The target is the UmuC domain of Schizosaccharomyces pombe DNA polymerase kappa: IVHVDCDAFYASIEELKNPKLKSLPMAVGKSVLCTANYVARKFGVRSAMPEFIARKICPDLVVIPLNLSEYAIKSKEIQNVLAQYDSNLCPASIDEFYMNLTSHLRLQELAFTVENITMVVEKIRKQVHEETGVTVSCGIAANKLLAKIASNKRKPNNQFFIPFDEIGISKFMNDLPVREVSGIG

The starting binder is a nanobody, numbered sequentially along its chain: EVQLVESGGGLVQPGGSLTLSCAASGFFVFSYRTAWYRQAPGKKRELVAAIDFFGDLKYMDSVKGRFTISRDNAKNSVYLQMNSLRAEDTAVYYCARIEGTSPGDNSWGQGTLVTVSS

Structure prediction before any mutation:
């Protein structure tokens, strides 16, 4: 299972529309912020943060209103790329997806190995970036829960593989920081 | 933590109306597909209405024209307006955040009972 998580999705789309925003602390939302770019995150600005609090910790913060129709279009573009690798692609949200690469590896006559899985996931991330302009982070694991946790391990624009055996799962779970925010981020 | 809390169920006469509400927390409703399901005693849980992140609506055939799903992004809530209620609409109604192709993947509320009876 691969979990695909778009990096700062709404903010990255606004940065594509106005590249000057990449160098500015910026967030998308209104009274409550939905996401922040990585410049703003360095000041501590986070999803679900009230705007007035965010402006106290980042006085120069640029706040862009939501444009949900444009974000839905970008989500579809990303889905179209991912569907090439899994015809049963499952959107968990507008910016998160679950994939199973087993059929793709079989059709490409690739053995089910860490090296081949990692290579395919890296190819997917590069193709999404090249065709859509936004980046994704991926988690690779035996199940959806572990894959979602793994995708957060090395954000942004990166991937993390959790070995499928008991030792690898135990080591990963013992090292896991407690900071999962379900449904936001 | 993801939570979905339904309200608005009750006893109503045939031909009556009810509005069900689903207050969501831990996620933004506009970023997910959300839906109302229902389950009558001894029957399988069935999809009643859904709204996706494109704003597209789906309804089961037996409720088309009678039920309306809507979303209020500012209140982070999903609603089901039920009009012209019939006895066969009697069920526990559940709000769901759809996370996959299977109901087992969904996040579910606790449900609210709707009884349509004389």

All structures and binding effects here are computed predictions that only experiments could confirm.

The first mutant combines S31A in CDR1 with F53W in CDR2. The binder's Ser31 hydrogen-bonds to target Tyr10 and pairs backbone to backbone with Ile94, while its Phe53 rests on target Ser93 and Ile94. When both mutations are introduced, predicted binding holds steady, and the starting design remains the baseline. Ala31 keeps only the backbone bond, and Trp53 reaches further, onto target Pro91 and Ala92. Gains and losses may cancel, although contacts also shift elsewhere.

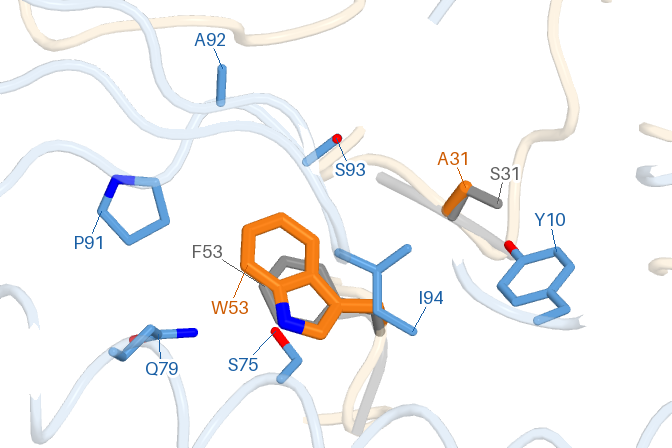
S31A and F53W near target Tyr10 and Pro91 through Ile94, with old side chains gray, new ones orange and target residues blue. These views use one predicted model apiece and draw its polar contacts as dashes; the text follows the consensus of the predictions, so the two can differ.

The next mutant pairs F53W with F30H, replacing a CDR1 phenyl ring that lies against target Tyr10, Cys34, Leu66 and Leu68. Owing to these mutations, the modelled complex strengthens, and both enter the baseline. His30 gives up Cys34 and Leu66 but adds a hydrogen bond to Tyr10, while Trp53 again spans target Pro91 through Ile94. The polar ring, the broader indole or both could be responsible.

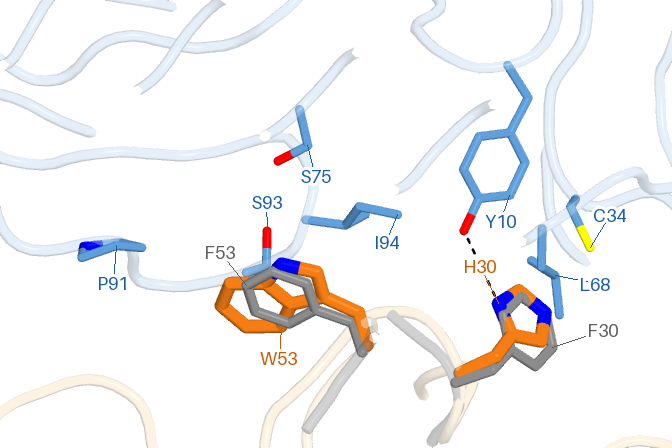
F30H and F53W with target Tyr10, Leu68, Pro91 and Ile94.

Y32I and R33V alter neighbors in CDR1, where Tyr32 touches target Ser93 and Arg33 hydrogen-bonds to the backbone of target Pro91. Against the baseline, the pair sharply lowers predicted affinity and is dropped. The binder can no longer be placed reliably, so its new contacts are unknown. Short, branched side chains may be poor substitutes along this target strand.

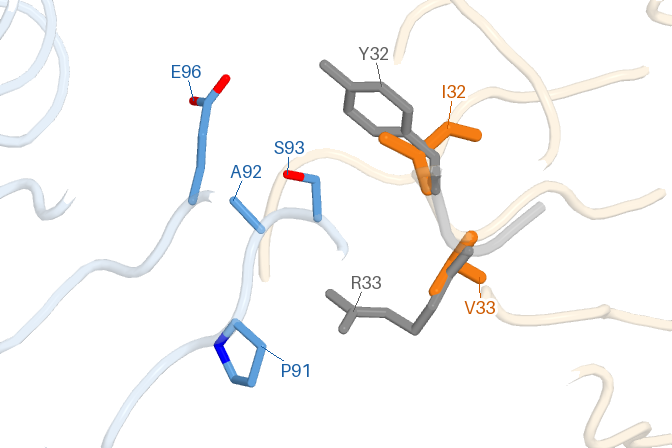
Y32I and R33V beside target Pro91, Ala92 and Ser93.

H30F removes the histidine bonded to target Tyr10, and E99L replaces a CDR3 glutamate that grazes target Cys90 and Ala92. Together they render the binder less potent in the prediction, so the baseline stands. Phe30 regains target Cys34 and Leu66, and Leu99 settles on Ala92. The added nonpolar contact apparently fails to repay the lost hydrogen bond, though either mutation could carry the cost.

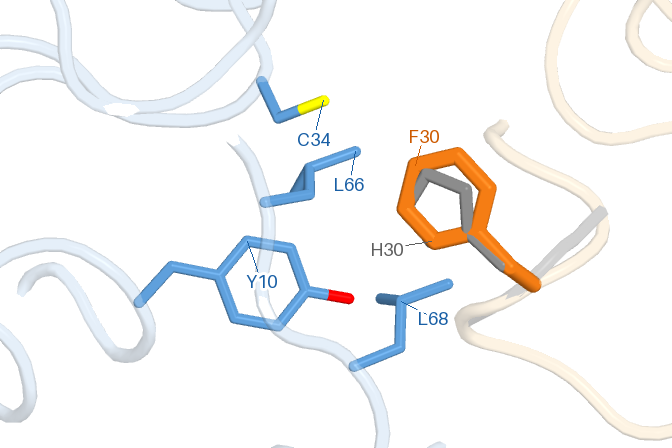
H30F among target Tyr10, Cys34, Leu66 and Leu68.

W53F alone shrinks the ring covering target Pro91 through Ile94. Assessed against the target, this mutant shows a probable loss in computed affinity, and Trp53 stays. Phe53 misses Ala92 while keeping the other contacts, which tentatively suggests that the indole's extra coverage is useful.

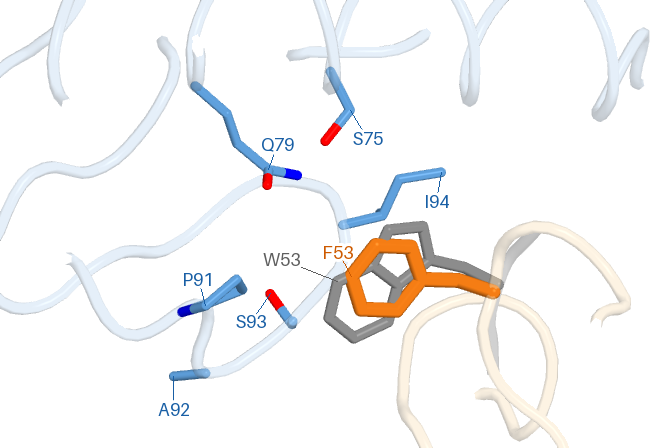
W53F against target Pro91, Ala92, Ser93 and Ile94.

H30L and R33H replace the binder's hydrogen-bond partners for target Tyr10 and the Pro91 backbone. Relative to the baseline, they greatly weaken the predicted association and are discarded. No dependable bound arrangement emerges. Leucine's side chain cannot hydrogen-bond and histidine is shorter than arginine, so both links may fail at once.

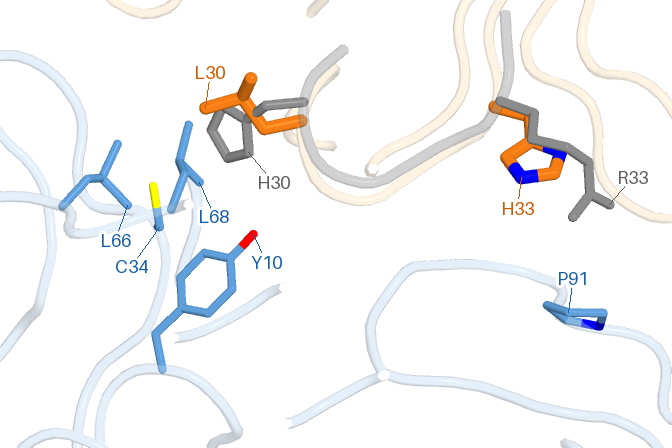
H30L and R33H with target Tyr10, Leu68 and Pro91.

F28A and Y32Q change two CDR1 aromatics: Phe28 lies on target Val32 and Cys34, and Tyr32 on target Ser93. When they are introduced, predicted binding declines steeply, and neither is kept. The binder's position becomes uncertain. Losing two broad packing surfaces is a plausible cause, but their shares cannot be separated.

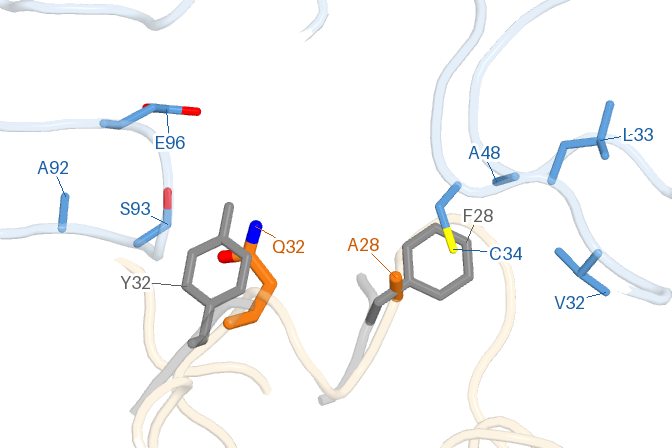
F28A and Y32Q near target Val32, Cys34, Ala48 and Ser93.

Y32S and W53Y alter two binder rings that meet target Ser93, the second also covering Pro91, Ala92 and Ile94. Owing to this pair, the modelled complex weakens, and the baseline is unchanged. Ser32 makes no lasting contact, and binder Ser31 loses its bond to target Tyr10. Tyr53 leaves Ala92 but hydrogen-bonds to target Gln79 and the Ser93 backbone. These new bonds seem not to make up for the lost aromatic packing.

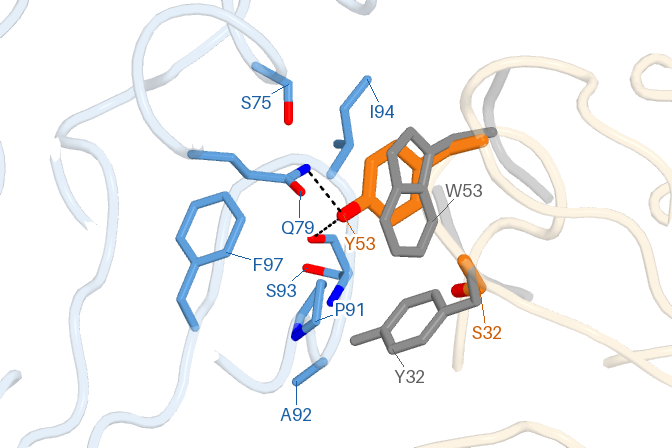
Y32S and W53Y with target Gln79 and Pro91 through Ile94.

H30F now comes with R33K, changing the side chains bonded to target Tyr10 and Pro91. Compared with the baseline, the combination lowers predicted affinity and is set aside. Phe30 packs more widely without the hydrogen bond, Lys33 finds no stable partner, and binder Arg97 approaches target Lys148. Both the missing bonds and repulsion between those two positive charges could contribute.

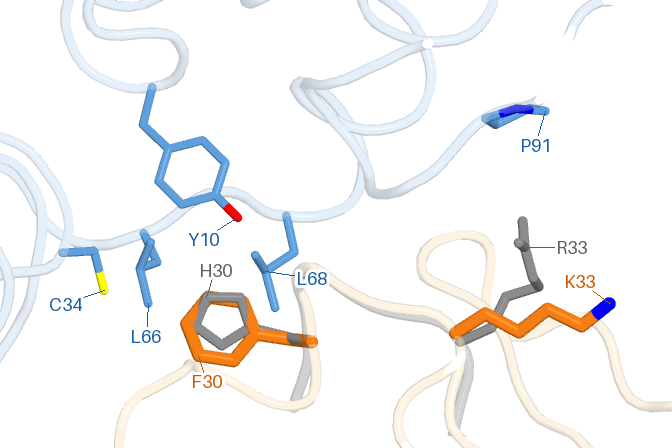
H30F and R33K near target Tyr10, Cys34, Leu68 and Pro91.

W53N and F54V replace adjacent CDR2 rings. Trp53 covers target Pro91 through Ile94, and Phe54 leans on Ala72 and Lys76 in a target helix. The mutations render the binder far less potent in the prediction and are not retained. No credible docking remains, perhaps because the smaller side chains cannot span the surface from strand to helix.

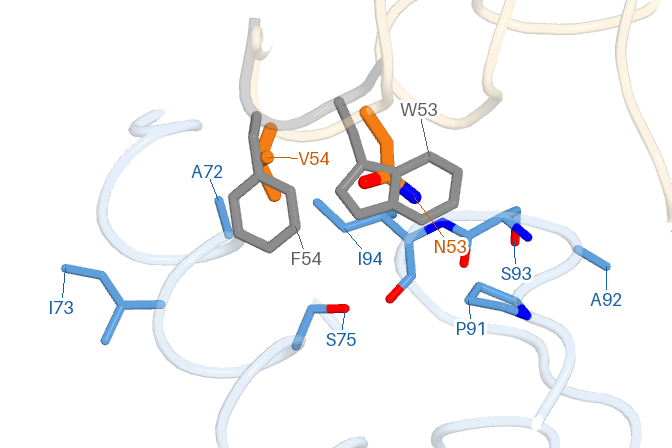
W53N and F54V with target Ala72, Ser75 and Pro91 through Ile94.

R33W replaces the arginine bonded to target Pro91, and D105W replaces a CDR3 aspartate that brushes target Lys144. Evaluated against the target, this mutant shows a large loss in computed affinity and is dropped. Its placement is too uncertain to assign contacts. Two bulky indoles may fit poorly where charged side chains sat.

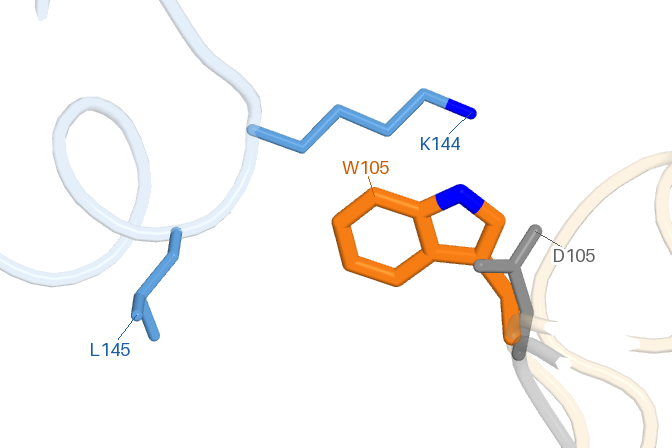
D105W beside target Lys144 and Leu145.

R33I and D105Q change the same partners of target Pro91 and Lys144. Relative to the baseline, they weaken the predicted association, and neither carries forward. Gln105 hydrogen-bonds to Lys144, but Ile33 has no consistent contact. The cost may come from losing the bond to Pro91, the negative charge near the lysine, or both.

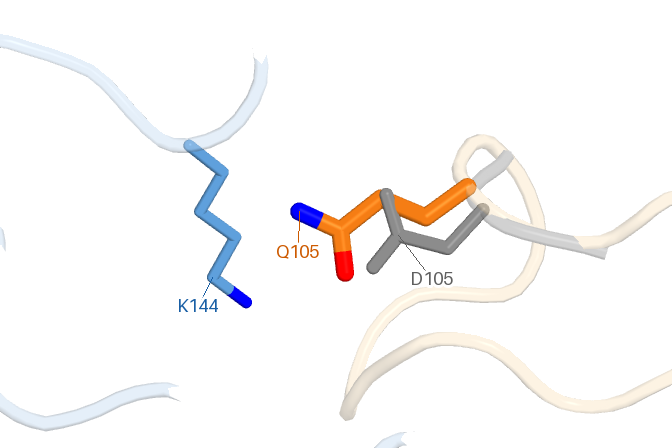
D105Q beside target Lys144.

S31A is next made alone, removing the hydroxyl that bonds to target Tyr10. When it is introduced, predicted binding improves, and Ala31 joins the baseline. The backbone bond to target Ile94 persists and no new contact appears, so the contacts do not explain the gain. Possibly the hydroxyl is dispensable once binder His30, absent from the first mutant, engages Tyr10.

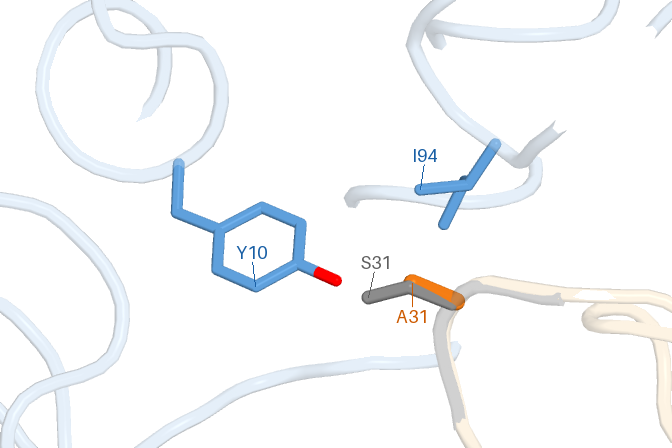
S31A with target Tyr10 and Ile94.

R33K is combined with S102G in CDR3. In this baseline, neither Arg33 nor Ser102 touches the target consistently. Owing to the pair, the modelled complex weakens slightly, so both are left out. The new residues also lack stable contacts, and added contacts elsewhere, including binder Trp53 with target Ala92, do not account for the dip.

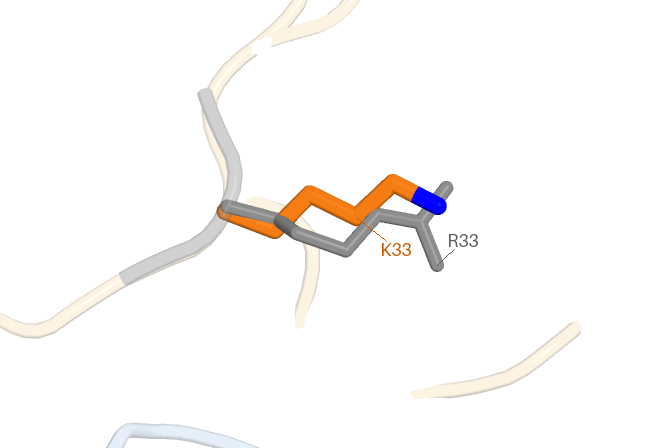
R33K, with no target residue close enough to draw.

T101P replaces a CDR3 threonine in glancing contact with target Cys90. The mutation keeps predicted affinity at about the baseline level and is not adopted. Pro101 only skims target Cys90 and Lys144, suggesting a peripheral position that tolerates a rigid residue without benefiting from it.

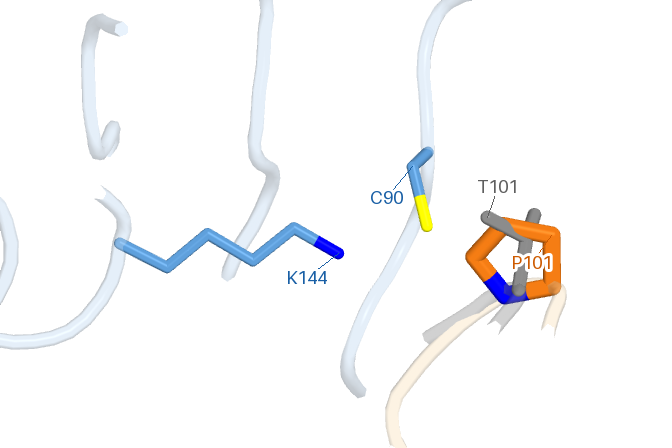
T101P near target Cys90 and Lys144.

W53F and F54Y vary the CDR2 rings, which currently touch target Pro91, Ser93 and Ile94, and target Ala72 and Lys76, respectively. They render the binder neither more nor less potent in the prediction, and the baseline stays. All those contacts survive, and Tyr54 adds a hydrogen bond to target Gln79. That bond may offset the smaller ring, or phenylalanine may simply suffice here.

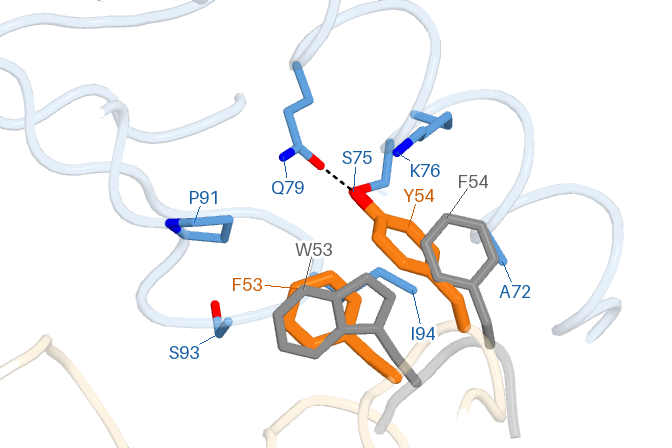
W53F and F54Y with target Ala72, Lys76, Gln79 and Ser93.

R33K is paired with N106F in CDR3, and neither old residue has a steady hold on the target. This mutant shows a slight gain in computed affinity, and both mutations enter the baseline. Lys33 and Phe106 make no lasting target contact either, so the gain has no evident explanation and cannot be assigned to one of them.

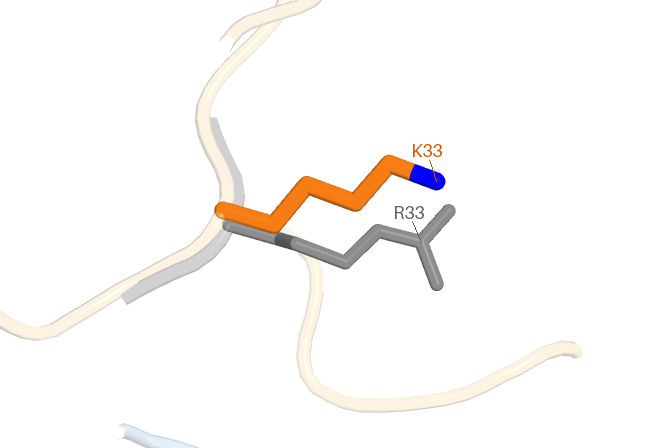
R33K, shown without target residues because none lies near enough.

A31M and W53L change the alanine whose backbone pairs with target Ile94 and the tryptophan lying across Pro91 through Ile94. Relative to the baseline, they leave the predicted association essentially unaltered and are not kept. Met31 retains the backbone bond and also presses against Ile94, while Leu53 touches only target Ser93 and Ile94. Packing gained at one position may balance packing lost at the other.

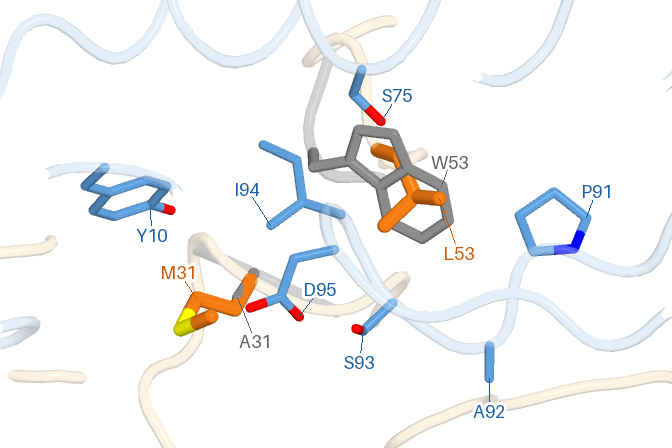
A31M and W53L near target Tyr10 and Pro91 through Ile94.

H30F on its own replaces the ring that hydrogen-bonds to target Tyr10 and lies against Tyr10 and Leu68. When it is introduced, predicted binding declines, and His30 stays. Phe30 again adds target Cys34 and Leu66 but loses the bond. With no accompanying mutation, the result isolates histidine's advantage, which probably comes from its polar ring.

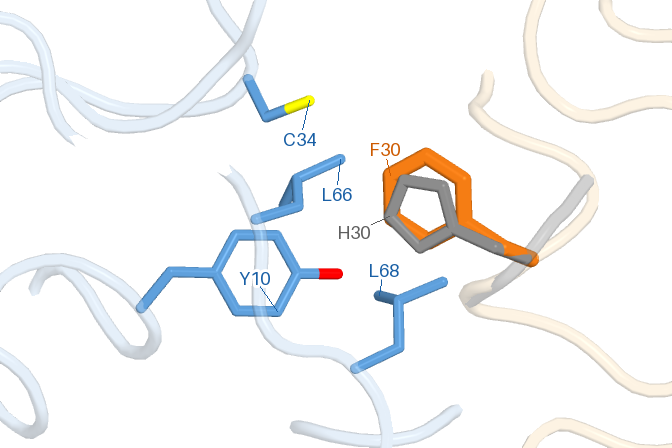
H30F with target Tyr10, Cys34, Leu66 and Leu68.

The best design carries F30H, S31A, R33K, F53W and N106F. It is predicted to bind far better than the starting nanobody, with moderate confidence in the modelled interface.

Its sequence is: EVQLVESGGGLVQPGGSLTLSCAASGFFVHAYKTAWYRQAPGKKRELVAAIDWFGDLKYMDSVKGRFTISRDNAKNSVYLQMNSLRAEDTAVYYCARIEGTSPGDFSWGQGTLVTVSS

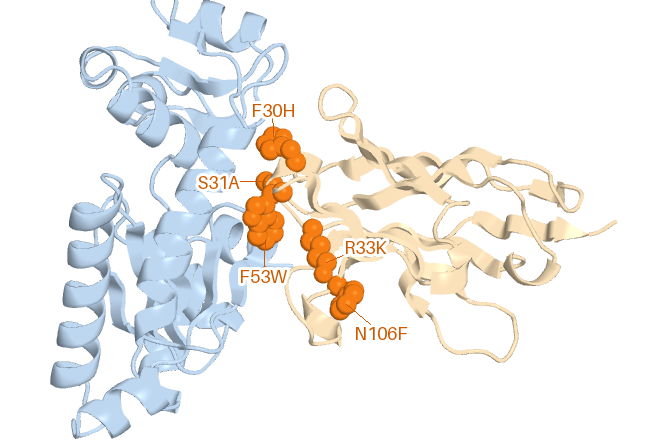
The whole final complex, with the target pale blue, the binder pale orange and side chains that differ from the start as orange spheres.

The predictions favor an interface carried mainly by CDR1 and CDR2. The clearest preferences are histidine at binder position 30, bonding to target Tyr10, and alanine beside it at 31, preserving the backbone bond to target Ile94. Position 53 suits a large hydrophobic side chain over target Pro91 through Ile94. Tryptophan probably has the edge, although phenylalanine and leucine are tolerated alongside other mutations. Position 54 accepts phenylalanine or tyrosine against target Ala72 and Lys76.

Evidence from paired mutations also favors keeping aromatics at binder positions 28 and 32, and Asp105, which forms a salt bridge with target Lys144 in the final model. At binder position 33, only arginine and lysine appear in designs that fare well. The changes to avoid are trading the His30 hydrogen bond for more nonpolar contact, stripping two aromatic rings at once, and placing bulky hydrophobic residues at both 33 and 105.